User: The target is protein TolA from an unclassified Thiocapsa.

Target sequence: MAEIEERRLVEELAQESIEQEARRLAEEDAQRRLAAEEAQRTREDDMLSSLASEQLAREADRYVPVIRDKVRQFWVRPPATGRDLATVVSVRLIPGGDVVPNSVRVVQSSGNTAFDQSVVAAINQASPLPVPSGPVFERFREFNFTFRP

Starting minibinder sequence: MSFDFKRFKLVAPNGSEVELNPENYKLEIDENGDVTELVVGVDDIEIHLPFPGYTAEAEYDEDEDTLTVYVRKKQ

Predicted structure:
């Protein structure tokens, strides 16, 4: 009786020690993996931010004037349009520059509904808009567009 | 008063620089120092490119008449 209970107790303590050590090692391994993932994510974010800043400036210099010219090419001035108007519209694109159907909406009206709608129509008709490819496109995927007559 | 400066530089988090034409580029920063948009203007249009997740600090160099904006990832 006493010898059997002593042996069982020793086995239980050994099993608890093994389980505690396994749990500790798993926790240490999980901590290491989390730290490595955070470090990798930080390095990737820094590189992407730097790349996007330099490339964004170059691509914006290249594409924004062409976007402006294309949208104005399709813009039909409504009757009695004053010159102190500005409308802001939201625009969403897919890669390659196609305007997402029904995505162009006025987010800040000029106070002249006909003018606002003429800008929406021009943007839809100018589809596809010339935009960069690759990661820089993500900066052009959804943007606000201010237009003045 | 105009804050006229000849040169506008944007410094990325890794220290790399890009020079932007101040007549065409603005970086919009809210009252907390958080960057909201890069605004690119050509004549009668502006394109407001969302630029979330960053803060910015500006330095002006009187000798070079240069505004430098340091962009950092928001923690």

All structures and changes in binding discussed here are predicted, not measured.

The first design is V18->I/Y25->L. Binder V18 rests on target E54, while Y25 lies against target D61 and hydrogen bonds to it and to the backbone of A57 and D61. Does this variant hold the target more tightly?

Model: Seemingly not; its predicted grip loosens sharply. I18 still meets target E54, but L25 has no lasting contact, and binder P50 leaves target E142. Leucine cannot replace tyrosine's hydrogen bonds, which is the likelier cause, though the swaps come together.

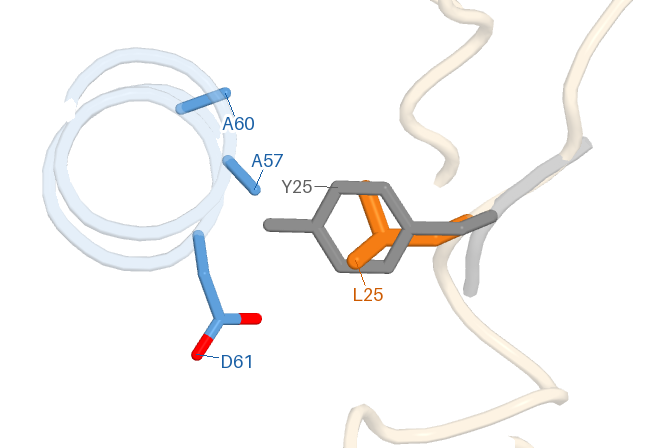
Y25->L beside target A57, A60 and D61, with the old side chain gray, the new one orange and target residues blue. The close-ups each come from a single predicted structure, whose polar contacts are dashed; the text counts only contacts that most of the models share.

User: Binder E46 and H48 pair backbone to backbone with target T146 and N144, respectively. H48 also leans on N144 and hydrogen bonds to T146. How does E46->Y/H48->I change affinity?

Model: It probably lowers it greatly. No reliable binding arrangement emerges, so there are no new contacts to inspect. Losing histidine's polar side chain may unsettle the strand pairing, but either swap could be responsible.

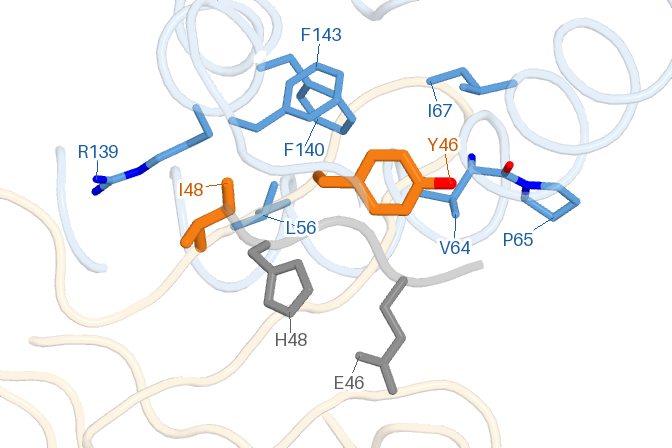
E46->Y/H48->I laid onto the parent's pose, with target L56, V64, P65, I67, R139, F140 and F143.

User: Assume A12->L is introduced in the binder's first strand, where alanine touches target S50. Is binding predicted to drop?

Model: No, it's predicted to rise. L12 keeps target S50 and also reaches S53 and E54, so the longer side chain probably covers helix surface that alanine leaves bare. This design becomes the parent sequence, on which further swaps are made.

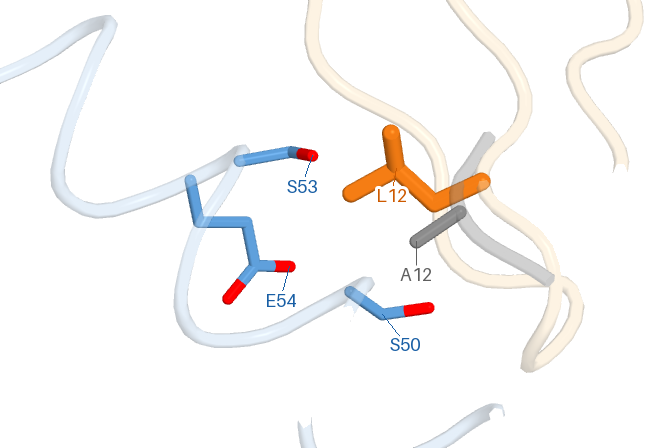
A12->L with target S50, S53 and E54.

User: Binder P13, in a loop, touches target D46 and S50, and L38, in the fourth strand, touches target L56. Does P13->Y/L38->V show enhanced affinity over the parent sequence?

Model: No, predicted affinity is much diminished, and the binder cannot be placed with confidence. Removing proline may loosen the loop, and the shorter valine may fall short of target L56; the effects cannot be separated.

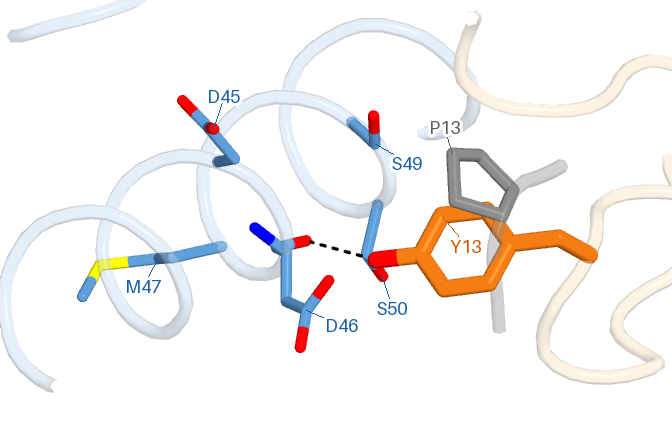
P13->Y with target D45, D46, M47, S49 and S50.

User: Binder V18 touches target E54, and I45, in the fifth strand, lies against target R68, F145 and F147. Does V18->L/I45->D hold on more tightly?

Model: Seemingly yes, according to the prediction, and both swaps join the parent sequence. Binder D45 keeps those neighbours, forms a salt bridge with target R72, and adds hydrogen bonds with R68 and the backbone of R148. L18 still touches only target E54. A negative charge among the target's arginines is the likely benefit, although it is not tested alone.

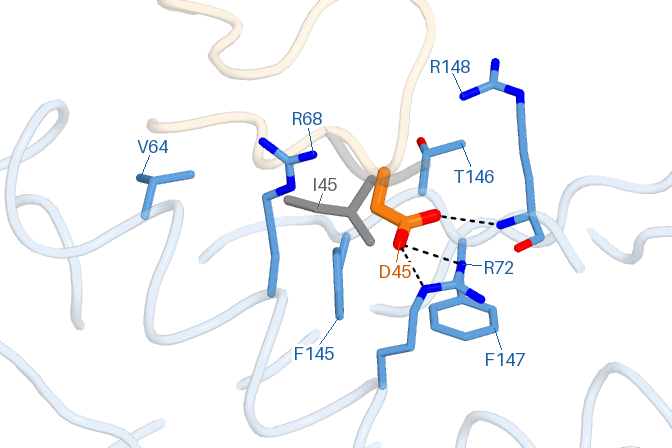
I45->D with target V64, R68, R72 and F145 through R148.

User: Binder loop residue N14 touches target M47 and hydrogen bonds to S50. Binder I47 sits among target V64, I67, R68, F143 and F145. How does N14->D/I47->F change affinity?

Model: It probably raises it, and both swaps are kept. D14 trades its old contacts for a salt bridge with target R58, which binder L12, S16 and L18 now also reach. F47 occupies the same largely hydrophobic site between the target's helix and strand, perhaps fitting it better. Either swap could supply the gain.

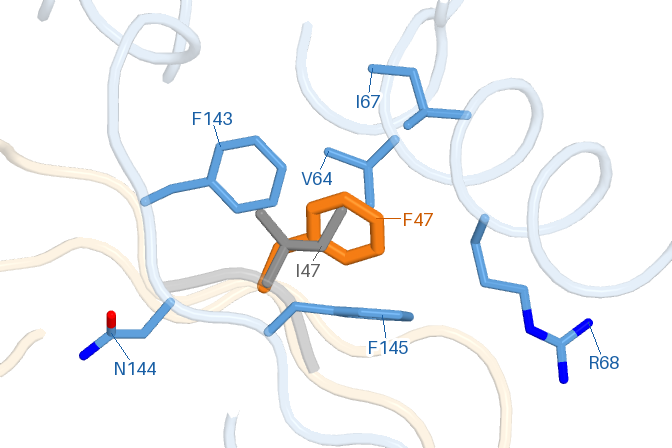
I47->F with target V64, I67, R68, F143, N144 and F145.

User: Assume F47->I/F51->M is introduced, changing that same site and binder loop residue F51, which rests on target S53 and A57. Is binding predicted to drop?

Model: Yes, it's predicted to drop. I47 keeps the same neighbours, but M51 only grazes target S53 and R139, and binder L12, D14 and S16 lose target R58. Looser packing at either swapped position may be the cause.

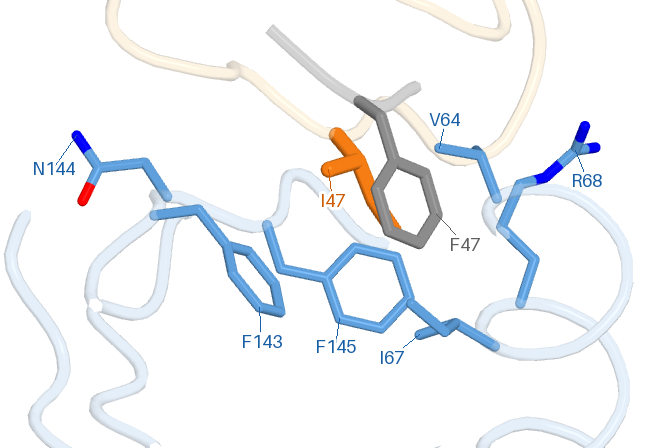
F47->I with target V64, I67, R68, F143, N144 and F145.

User: Binder L38 sits against target L56. Does L38->E show enhanced affinity over the parent sequence?

Model: No, it is expected to be greatly diminished, with no dependable model of the complex. Burying a charge against the target's leucine is probably costly, since glutamate would shed water without gaining a polar partner.

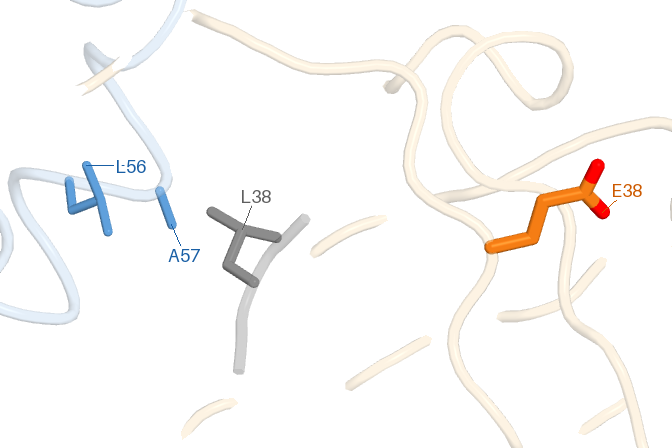
L38->E laid onto the parent's pose, with target L56 and A57.

User: Binder F8, in the first strand, has no persistent target contact, while F47 fills the site beside target V64 and F145. Does F8->L/F47->I hold on more tightly?

Model: Seemingly not; its modelled grip loosens. L8 stays out of the interface and I47 keeps the same partners, while binder L12, D14 and S16 again lose target R58. This suggests isoleucine suits the site less than phenylalanine, though L8 could also affect the binder's fold.

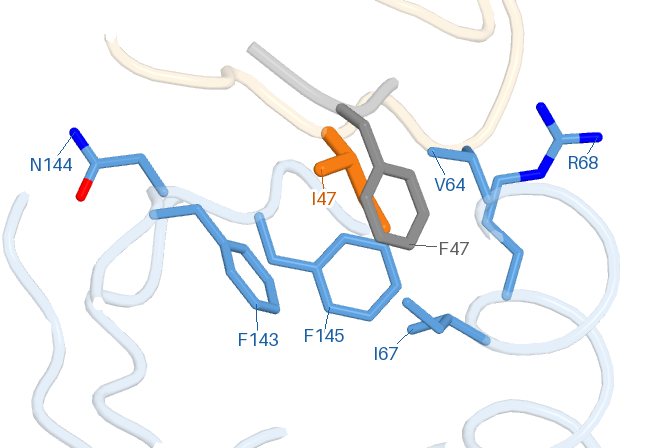
F47->I among target V64, I67, R68, F143, N144 and F145.

User: Binder Y25 touches target A60 and hydrogen bonds to the backbone of D61. Binder L20 only brushes target A57, as P50 does target L56, R139, E142 and F143, and K73 does target S50 and E54. How does L20->Y/Y25->F/P50->A/K73->R change affinity?

Model: It probably lowers it a great deal, and the binder's placement becomes uncertain. Phenylalanine lacks tyrosine's hydrogen-bonding hydroxyl, which may matter, but no single swap can be blamed.

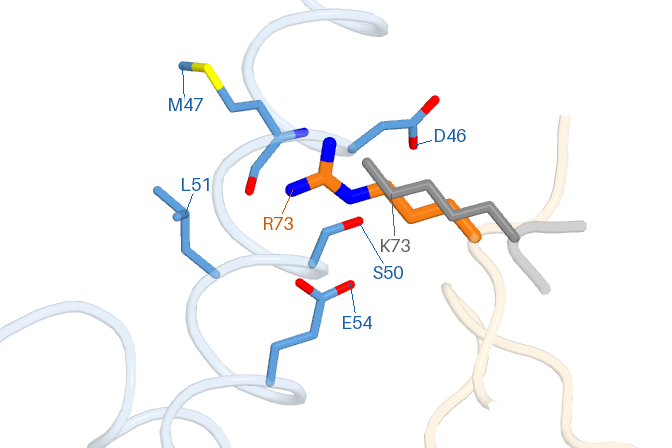
K73->R laid onto the parent's pose, with target D46, M47, S50, L51 and E54.

User: Binder E46 pairs with the backbone of target T146, next to F47 in its hydrophobic site. Assume E46->D/F47->Q is introduced. Is binding predicted to drop?

Model: Yes, it's predicted to drop steeply, leaving no trustworthy complex. Polar glutamine probably suits target V64, I67, F143 and F145 poorly, and aspartate, a weak strand former, may also disturb the backbone pairing.

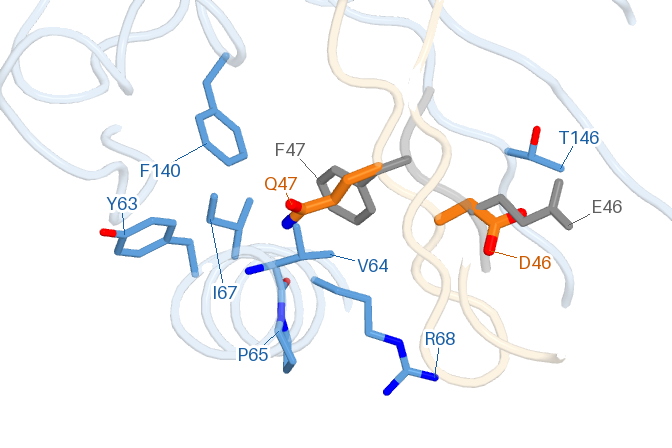
E46->D/F47->Q laid onto the parent's pose, with target Y63, V64, P65, I67, R68, F140 and T146.

User: Binder L49, also in the fifth strand, nestles against target L56, F140 and F143. Does L49->D show enhanced affinity?

Model: No, computed affinity is severely diminished, and no clear binding position is found. Those target side chains are all nonpolar, so aspartate likely removes useful packing and brings a charge that they cannot stabilize.

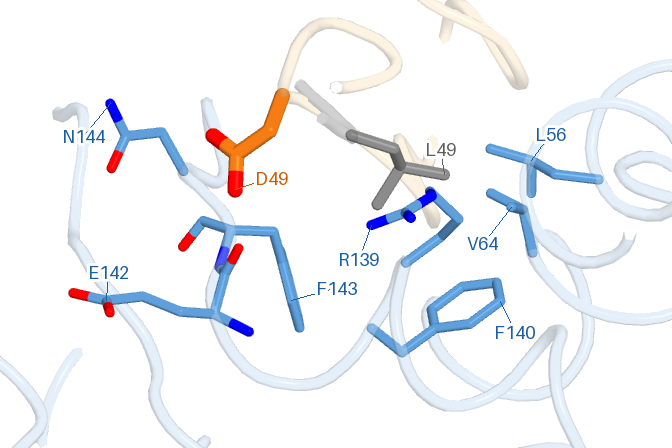
L49->D laid onto the parent's pose, with target L56, V64, R139, F140, E142, F143 and N144.

User: Binder N21 lies in a loop with no regular target contact. Does N21->D hold on more tightly?

Model: Seemingly not; its predicted grip stays similar. D21 makes no lasting contact either, so its charge presumably has nothing on the target to pair with. The parent sequence keeps N21.

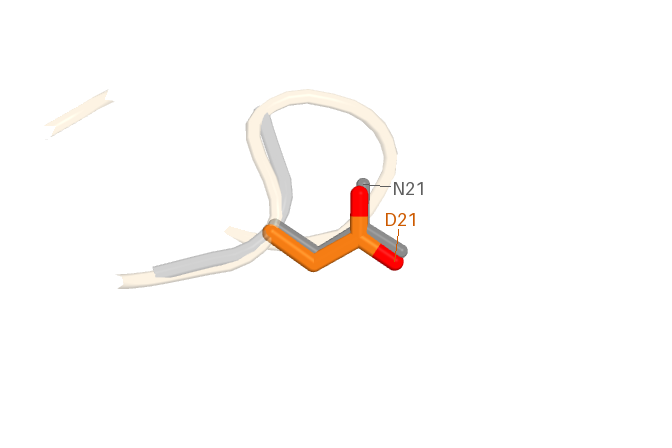
N21->D, with no target residue close enough to be drawn.

User: Binder Y25 meets target A60 and the backbone of D61, while V71, in the seventh strand, has no stable target contact. How does Y25->H/V71->Q change affinity?

Model: It probably lowers it. H25 hydrogen bonds to target D61 and Q71 to target S53, but position 25 no longer touches target A60, and binder D14 loses its salt bridge with target R58. The new bonds may not repay those losses in this setting.

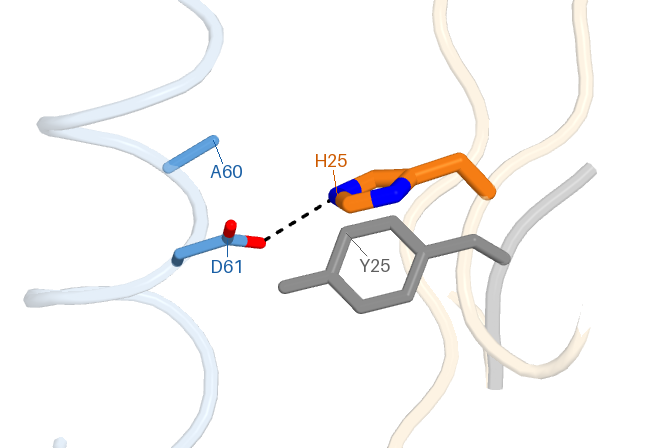
Y25->H with target A60 and D61.

User: Assume L38->F/F47->I is introduced, where binder L38 touches target L56 and F47 touches target V64, I67, R68, F143 and F145. Is binding predicted to drop?

Model: Yes, it's predicted to drop a long way. F38 spreads over target L56, A57 and A60, but I47 lacks the contact with target R68 and the binder shifts. Its D14 salt bridge with target R58 also goes. The ring at 38 combined with isoleucine at 47 may seat the binder poorly, which does not show how F38 would behave alone.

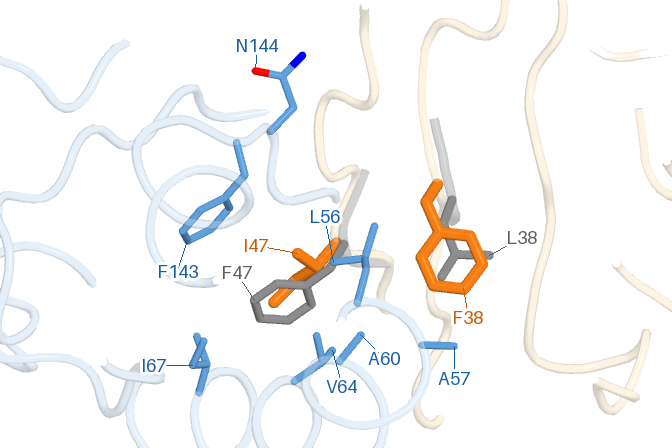
L38->F/F47->I with target L56, A57, A60, V64, I67, F143 and N144.

User: Binder Y25 contacts target A60 and D61, L38 contacts target L56, F51 contacts target S53 and A57, and V71 has no steady partner. Does Y25->H/L38->F/F51->M/V71->Q show enhanced affinity over the parent sequence?

Model: Yes, predicted affinity is enhanced, and all four swaps are carried forward. H25 hydrogen bonds to target D61, F38 covers target L56, A57 and A60, M51 rests on target S53 and L56, and Q71 hydrogen bonds to target S53. The gain comes despite losing the salt bridge to target R58.

Each swap has appeared in a design predicted to bind less well, so context seems to matter. With F47 retained, F38 may take over the packing against target A57 and A60 that binder positions 51 and 25 give up.

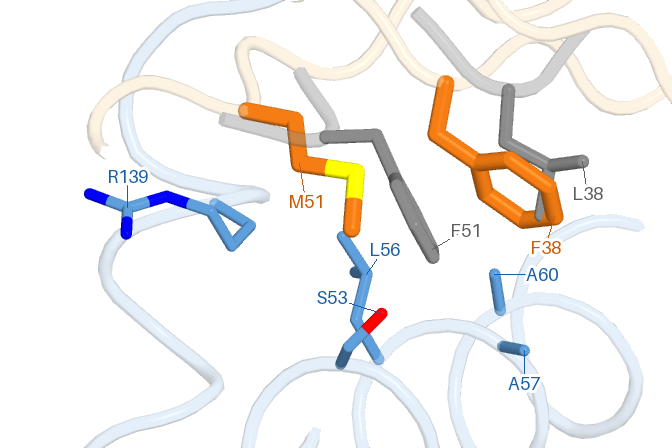
L38->F/F51->M with target S53, L56, A57, A60 and R139.

User: Binder loop residue D44 leans on target R148 and makes a backbone hydrogen bond to it, and F47 remains between the target's helix and strand. Does D44->E/F47->L hold on more tightly?

Model: Seemingly not; its modelled grip stays similar, and the parent sequence is unchanged. E44 keeps the same contacts, and L47 retains target V64, I67, F143 and F145, though not R68. The site apparently does not require an aromatic ring; leucine may fit where isoleucine, branched nearer the backbone, is more awkward.

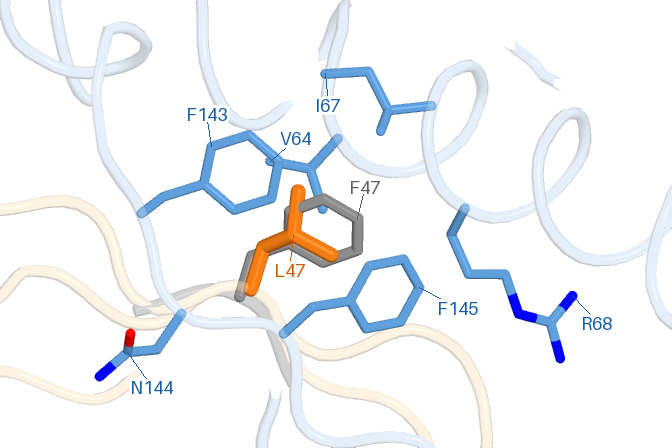
F47->L with target V64, I67, R68, F143, N144 and F145.

User: Binder E37, in the fourth strand, skims target N144. K73, in the seventh, now forms a salt bridge with target D45 and touches target S49. How does E37->L/K73->E change affinity?

Model: It probably lowers it drastically, with no convincing placement of the binder. Reversing the charge at 73 would turn attraction to target D45 into repulsion, a plausible cause, though L37 may contribute.

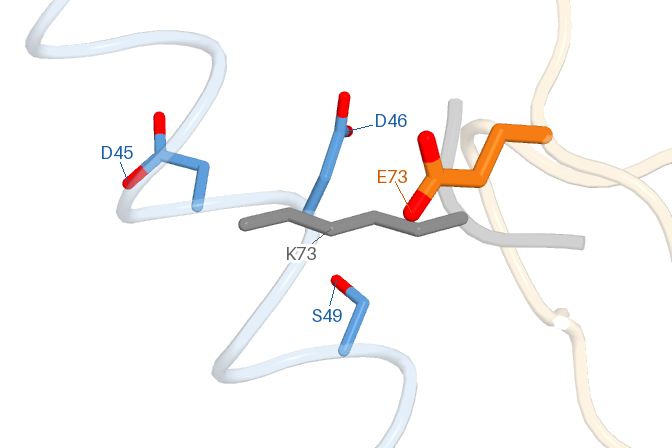
K73->E with target D45, D46 and S49.

User: Which design comes out best overall?

Model: The one carrying A12->L/N14->D/V18->L/Y25->H/L38->F/I45->D/I47->F/F51->M/V71->Q. It is predicted to bind far better than the starting sequence, and its interface is modelled with confidence.

Final sequence: MSFDFKRFKLVLPDGSELELNPENHKLEIDENGDVTEFVVGVDDDEFHLPMPGYTAEAEYDEDEDTLTVYQRKKQ

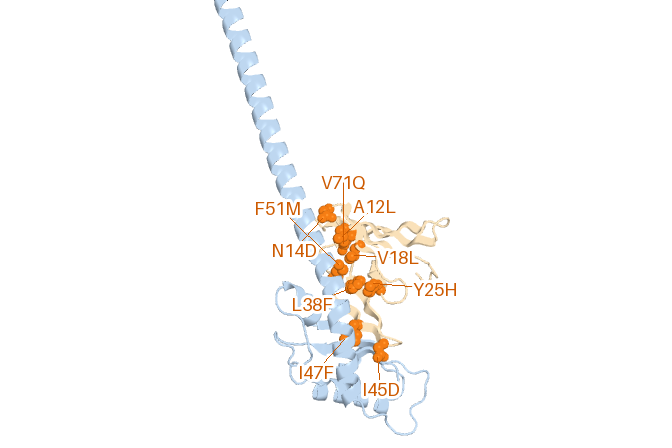
The whole final complex, with the target pale blue, the binder pale orange and side chains that differ from the start as orange spheres.

User: What does this target want from a binder?

Model: The predictions favor a strand that pairs with target N144 and T146 through binder positions 48 and 46, backed by hydrophobic side chains. These are phenylalanine or perhaps leucine at 47, leucine at 49 against target F140 and F143, and leucine or, in a suitable context, phenylalanine at 38 against target L56.

Around that core they favor complementary charges: binder D43 and D45 near target R68, with D45 also reaching target R72, and binder K73 facing target D45. Along the target helix, they favor leucine over alanine at binder position 12 and a residue at 25 that can hydrogen bond to target D61. Binder H25, F38, M51 and Q71 are supported only as a set.

They disfavor acidic residues at 38 or 49 most clearly. Combined swaps also argue against glutamine or isoleucine at 47, leucine or phenylalanine at 25, glutamate at 73, and replacing E46 and H48 with tyrosine and isoleucine.